# Antibody contacts on the helices of tubulin-specific chaperone A

An arginine stood out on the helical face of tubulin-specific chaperone A from grasses (Poaceae), where both a tyrosine and a glutamate of the starting antibody Fv met it. Around it, acidic and basic side chains were interspersed with small nonpolar patches.

Target sequence: MATLRNLKIKTSTCKRIVKELRSYEKEVEKEAAKTADMKEKGADPYDLKQQENVLAESRMMVPDCHKRLETALADLKATLAELKESNEQGAEIGEAESTITEVEAVVKPTED

Starting Fv: VH: QVQLVQSGAEVKKPGASVKVSCKASGYTFTLYYMNWVRQATGQGLEWMGWMEVGIGYTGYAQKFQGRVTMTRNTSISTAYMELSSLRSEDTAVYYCARESEENVLEDLGAMGVWGQGTTVTVSS VL: QSVLTQPPSVSAAPGQKVTISCSGSSSYLSLRGVYWYQQLPGTAPKLLIYSNNKRPSGIPDRFSGSKSGTSATLGITGLQTGDEADYYCGTPERPYYFNTVFGGGTKLTVL

The two are predicted to dock like this:
């Protein structure tokens, strides 16, 4: 049975995963800039290959975080829908709705 | 106060499994990652894995992949670590450790709150 | 071998300063932070330093940390007999921020 307390916890879980995603995105940006600088300066091909592997690893973490966020989002939506069906009221409802909007803006839909 | 209280010492035979519990109090259990770390007598710390407590995602150290399972029961604020196919070298103190609330975006892995430890002895 | 290297032991007299090093490859120490833990005999570890040089609440400022390149240092000034412990560095292991690798540990003896 869904509760307003459960809704608040699931809202917070989504917010935390967004924070993790921001950390990985920032790392990707930094590693990509380092890789580009190495290419511009004609870095040793072996060193460049190793740096490209580091960048590739960091890039994989973004879709991984998106998958975790999609799961958390679906759980939050299901809980919210149950509480709305039961006509539950509270600040937690608005917080969940706001968080859903934020998360959906972060996780792009798959394009055809 | 923020506290992690672990289950008591265990003696197991090789090939058995052990499940250690870690009960959290004084904070919102689902907002923080929980880690498990072990330490054999006279040896260093060895990280076993993390669990995102809200939805139950886990990340295990490669050494333990396939033998460790980390779970939780959010209704009683309790995390669990189960280690299967025990060997004598699994004899150690096992700690649960919660991520620090002071972590920043670039450093999310520091462990600020530790349980008291659970001694697991594996012997024939 | 540990991927983070610490000296196995260090010693100093009460009141003195001691430093403990932690060395690793660029994949471990270049862009991510270093944590330090103190483990007093018979107890669980305690977080002393996070994000290279920051102290959690309740940790006195005689404990300090720094990082340069692939090397990190824990400094302890005004050494007390109660500081006698094992000290571990740790850092996130790629690719996850929450994966952790620890150094092998350093036993500090206060003589």

Binder residues are labelled heavy or light and numbered sequentially along each chain. Every structure and binding outcome here was computed, and none was measured. Each mutant was compared with its parent, the best design up to that point.

## The heavy and light CDR3 loops

Heavy Leu105Phe + light Tyr97Phe improved predicted binding and became the parent. Heavy Phe105 kept a backbone hydrogen bond to target Ser23 and added packing against target Lys19 and Arg22. Light Phe97, lacking the hydroxyl, let go of target Glu27 but stayed on target Ser23 and Tyr24. Neither change could be credited separately.

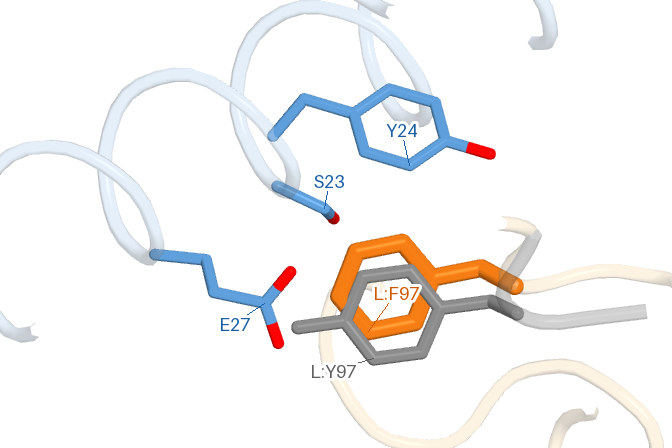
Light Tyr97Phe, with the old side chain in gray, the new one in orange, and target Ser23, Tyr24 and Glu27 in blue. These views use one predicted model apiece and draw its polar contacts as dashes; the text follows the consensus of the predictions, so the two can differ.

## The CDR1 loops

Heavy Thr30Glu had a positive predicted effect and was carried forward. Both side chains rested on target Ile9, so the contacts did not explain the gain. Attraction to nearby target Arg5 was possible, although no salt bridge appeared.

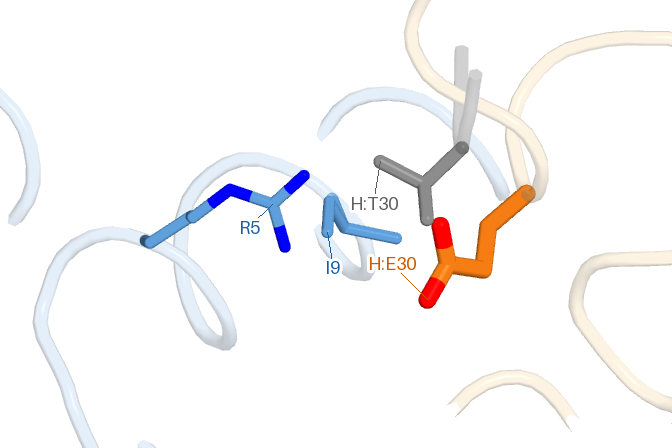
Heavy Thr30Glu beside target Arg5 and Ile9.

With light Leu29Gln, predicted binding was essentially unchanged, and the parent stayed. Leucine had made no lasting contact, whereas glutamine reached target Val54. Salt bridges formed elsewhere, but light Leu31 left target Lys30 and Glu31, so gains and losses may have cancelled.

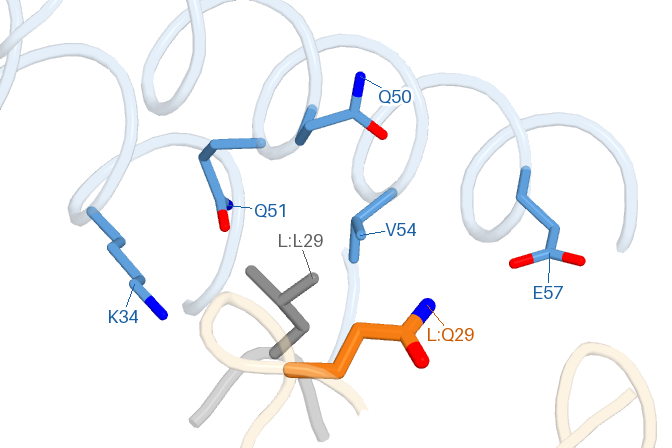
Light Leu29Gln with target Lys34, Gln50, Gln51, Val54 and Glu57.

## Around target Glu20 and Ile9

Light Phe98Glu made no clear difference to the modelled interaction and was not kept. Packing against target Glu20 gave way to a close approach of like charges, perhaps offset by a new hydrogen bond to target Tyr24.

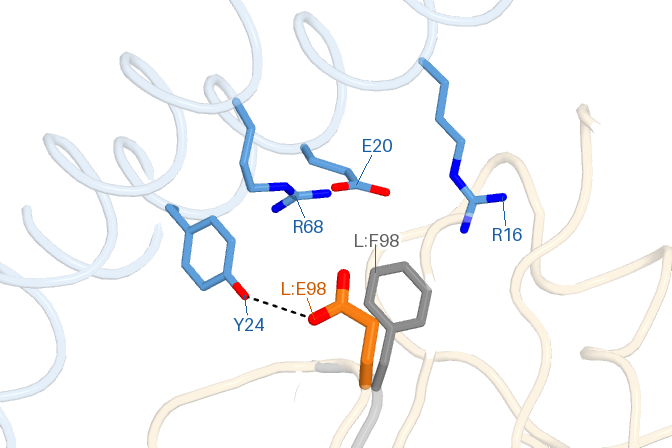
Light Phe98Glu among target Arg16, Glu20, Tyr24 and Arg68.

Heavy Leu31Phe + heavy Phe105Leu left predicted binding about level, so the parent remained. The ring at heavy 31 extended contact from target Ile9 to Lys8 and Ser12, with a backbone hydrogen bond to target Arg16. Heavy 105 came off target Ser23 and only grazed target Lys19.

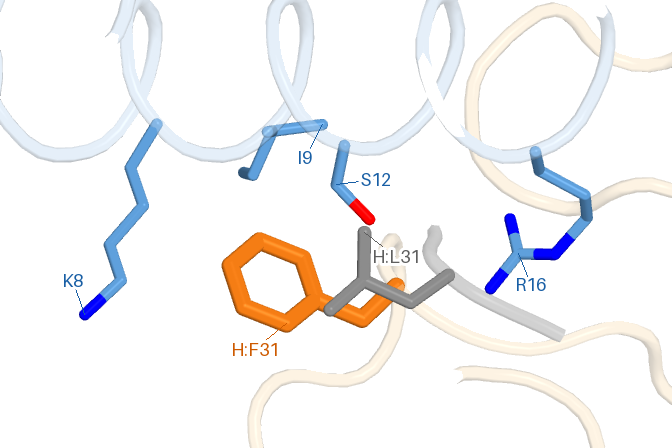
Heavy Leu31Phe with target Lys8, Ile9, Ser12 and Arg16.

The predicted effect of heavy Gly54Met + light Phe97Leu was neutral, and neither change was retained. Methionine reached target Ile9 and Lys10, where glycine had offered no stable contact. Light Leu97 preserved the contacts with target Ser23 and Tyr24 and added target Glu20. The extra packing brought no evident benefit.

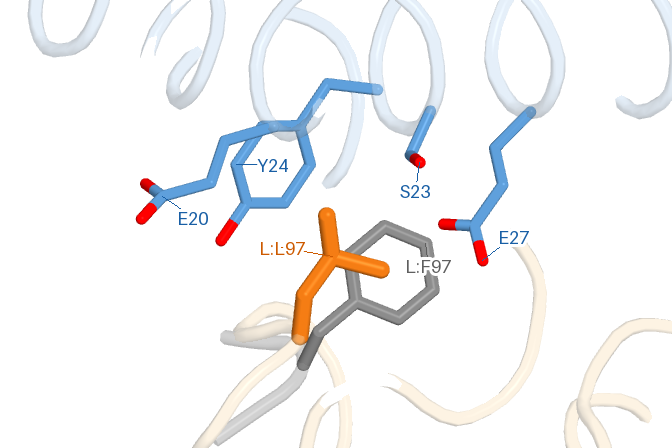
Light Phe97Leu beside target Glu20, Ser23, Tyr24 and Glu27.

With heavy Phe105Leu + light Phe98Arg, the modelled interaction got stronger, and this mutant became the parent. Heavy 105 moved its packing from target Ser23 to Lys19. Light Arg98 replaced packing on target Glu20 with a salt bridge, despite lying near the positive target Arg16 and Arg68. Heavy Glu52 and Ile55 also engaged target Arg68. Charge pairing may have helped, but neither change was tested alone.

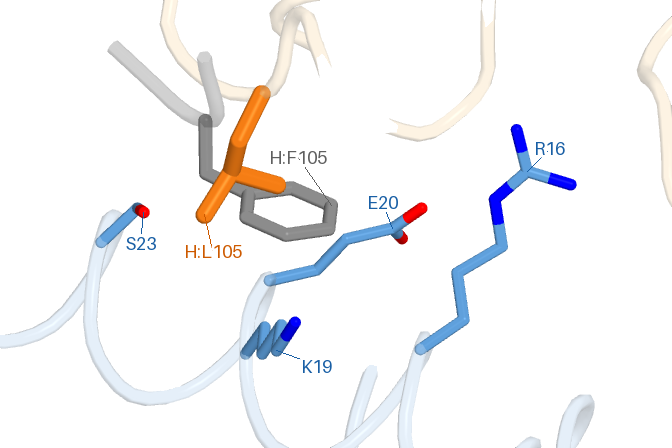
Heavy Phe105Leu with target Arg16, Lys19, Glu20 and Ser23.

## The CDR1 side chains and heavy CDR3

Heavy Tyr32Thr + light Arg32Asn reduced predicted binding and was dropped. Heavy 32 lost only a glancing contact with target Arg16, while the short, neutral light Asn32 gave up the salt bridge to target Glu27. That bridge seemed the likelier cost, though light CDR3 also lost packing on target Met61 and Ser23.

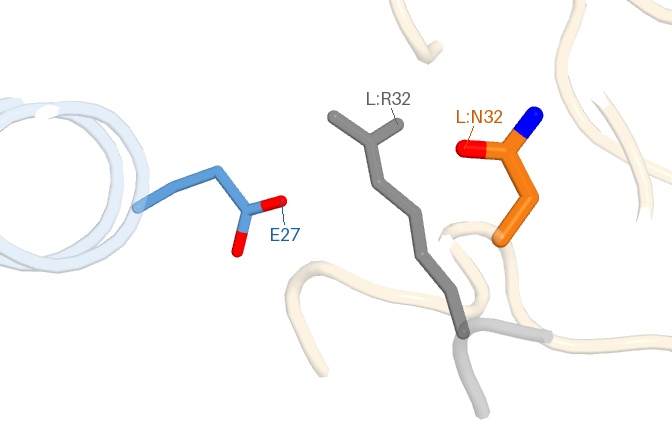
Light Arg32Asn and target Glu27.

After heavy Leu105Pro, predicted binding was much the same, and leucine stayed. Packing on target Lys19 was replaced by a faint touch on target Ser23, suggesting that this leucine contact was dispensable.

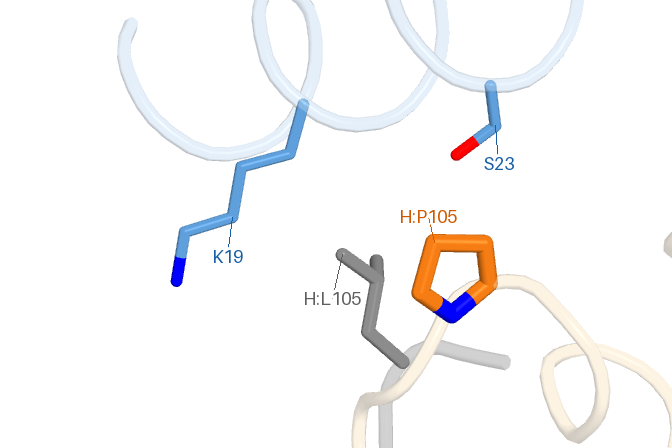
Heavy Leu105Pro near target Lys19 and Ser23.

Heavy Tyr32Leu + light Tyr28Glu had a negative predicted effect and was set aside. Light Tyr28 had packed against and hydrogen-bonded to target Asp47, with a backbone hydrogen bond to target Lys34. Glutamate kept none of this, plausibly because it was repelled by the aspartate. Heavy 32 again lost its marginal contact with target Arg16, so the cause remained uncertain.

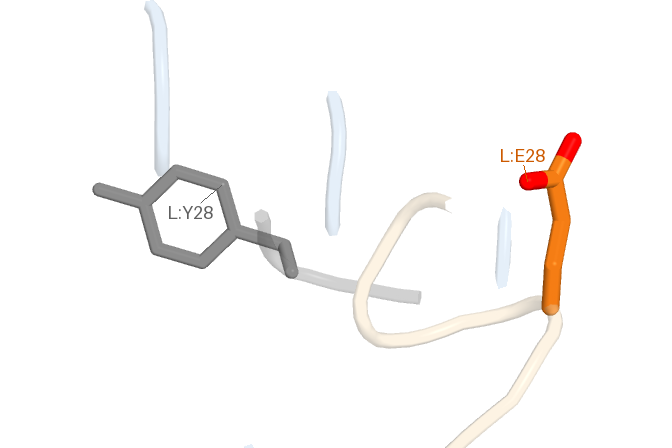
Light Tyr28Glu, with the old binder laid onto the new pose and no target residue near enough to draw.

## The patches at target Met61, Arg68 and Ile9

For heavy Tyr57Ile + light Pro95Ile, the modelled interaction got far weaker, and the parent stood. Heavy Ile57 still touched target Arg68 but lost the tyrosine's packing and hydrogen bond with target Thr71. Light Ile95 kept proline's partners, target Glu57 and Met61, yet neighbouring light Arg94 lost its salt bridge to target Glu31. Either the missing tyrosine or a loop no longer restrained by proline could have contributed.

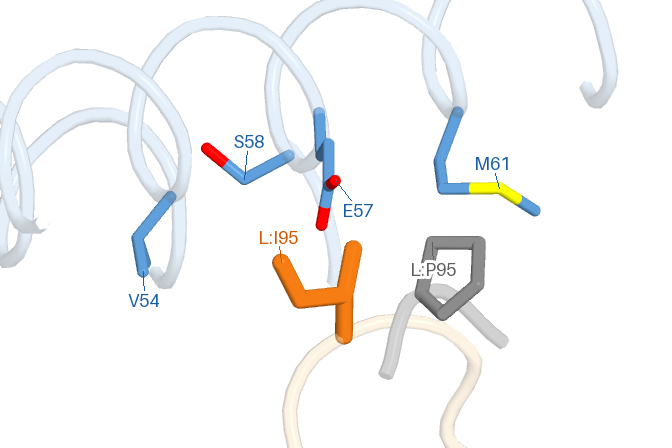
Light Pro95Ile with target Val54, Glu57, Ser58 and Met61.

Heavy Glu30Tyr + light Phe97Leu was expected to reduce affinity and was not adopted. Tyrosine spread from target Ile9 onto Lys8 and Ser12, while light 97 kept its contacts. The pose shifted, and heavy Thr28 and Leu31 both left target Ile9. Crowding by the new ring was a plausible but unproven cause.

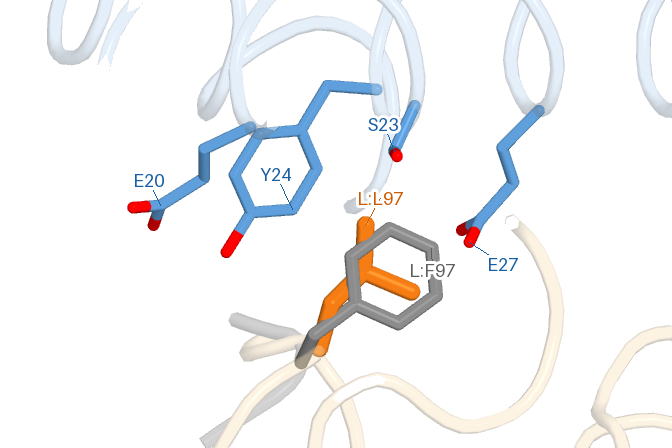
Light Phe97Leu among target Glu20, Ser23, Tyr24 and Glu27.

Heavy Leu31Phe, this time alone, reduced predicted binding, so leucine was retained. The ring again added target Lys8 and Ser12 to its contacts, but heavy Thr28 lost target Ile9, and heavy Ile55 lost target Arg68 and Ala72. Extra bulk here apparently came at the expense of neighbouring packing.

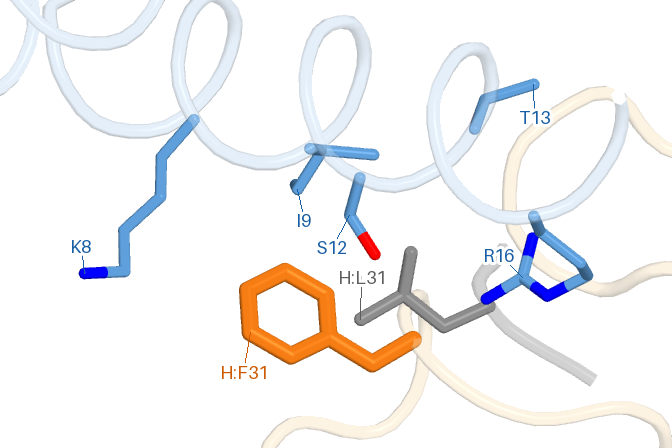
Heavy Leu31Phe beside target Lys8, Ile9, Ser12, Thr13 and Arg16.

The predicted effect of heavy Tyr33Ala + light Pro95Arg was negative, and both changes were discarded. Alanine scarcely reached target Arg16, against which the tyrosine had lain, and could not replace its hydrogen bond to target Arg68. Light Arg95 traded target Glu57 and Met61 for Met60. Either loss could have accounted for the result.

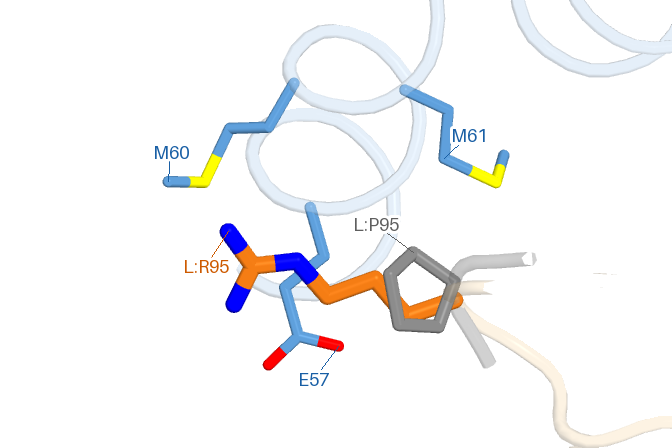
Light Pro95Arg with target Glu57, Met60 and Met61.

## The charged positions of light CDR3

Light Arg94Lys + light Arg98Asn improved predicted binding and was kept. Light Lys94 preserved the salt bridge to target Glu31 and the packing on target Val54, and added a hydrogen bond to target Ser58. Light Asn98 gave up the bridge to target Glu20 but removed a positive charge from beside target Arg16 and Arg68. The gain may have come from the hydrogen bond, reduced repulsion, or both.

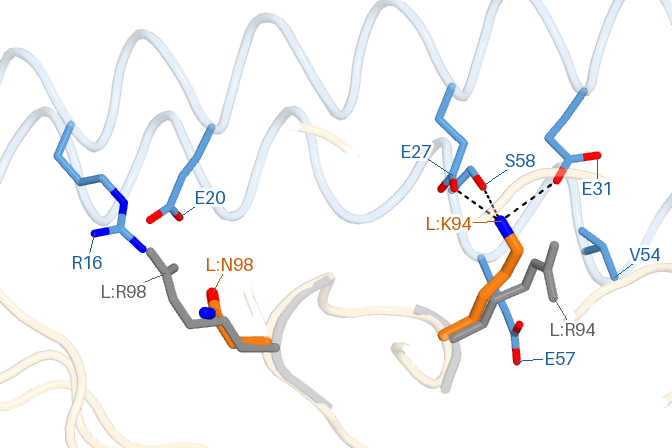
Light Arg94Lys + light Arg98Asn with target residues including Arg16, Glu20, Glu31, Val54 and Ser58.

## The whole interface

That mutant was the best overall, with a confidently modelled interface and predicted binding far better than at the start. Its net changes were heavy Thr30Glu + light Arg94Lys + light Tyr97Phe + light Phe98Asn, heavy 105 having returned to leucine.

Final Fv: VH: QVQLVQSGAEVKKPGASVKVSCKASGYTFELYYMNWVRQATGQGLEWMGWMEVGIGYTGYAQKFQGRVTMTRNTSISTAYMELSSLRSEDTAVYYCARESEENVLEDLGAMGVWGQGTTVTVSS VL: QSVLTQPPSVSAAPGQKVTISCSGSSSYLSLRGVYWYQQLPGTAPKLLIYSNNKRPSGIPDRFSGSKSGTSATLGITGLQTGDEADYYCGTPEKPYFNNTVFGGGTKLTVL

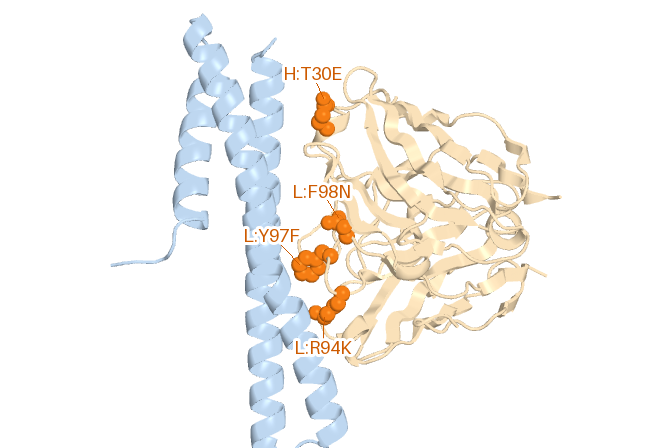
The final complex, with the target in pale blue, the binder in pale orange, and side chains that differ from the start as orange spheres.

The predictions favored opposite charges facing the target's basic and acidic patches. Heavy Glu99 and Glu52 paired with target Arg16 and Arg68, flanked by heavy Tyr33 and Tyr57, whose side chains could both pack and hydrogen-bond. Light Arg32 and Lys94 paired with target Glu27 and Glu31.

For packing, the favored design placed light Pro95 and Tyr96 on target Met61, and a nonpolar side chain at light 97 on target Ser23 and Tyr24. Over target Ile9, glutamate was preferred to threonine at heavy 30, and leucine to phenylalanine at heavy 31. Heavy 105 and light 98 accepted varied chemistry, with a neutral polar residue at light 98 facing the mixed charges in the best design.

The predictions argued against aromatic bulk at heavy 31 and possibly heavy 30. They also discouraged replacing light Tyr28, Arg32 or Pro95, or heavy Tyr32, Tyr33 or Tyr57, although that evidence came entirely from paired changes. Added contact at one position was a poor guide to predicted affinity, especially when neighbouring contacts were lost.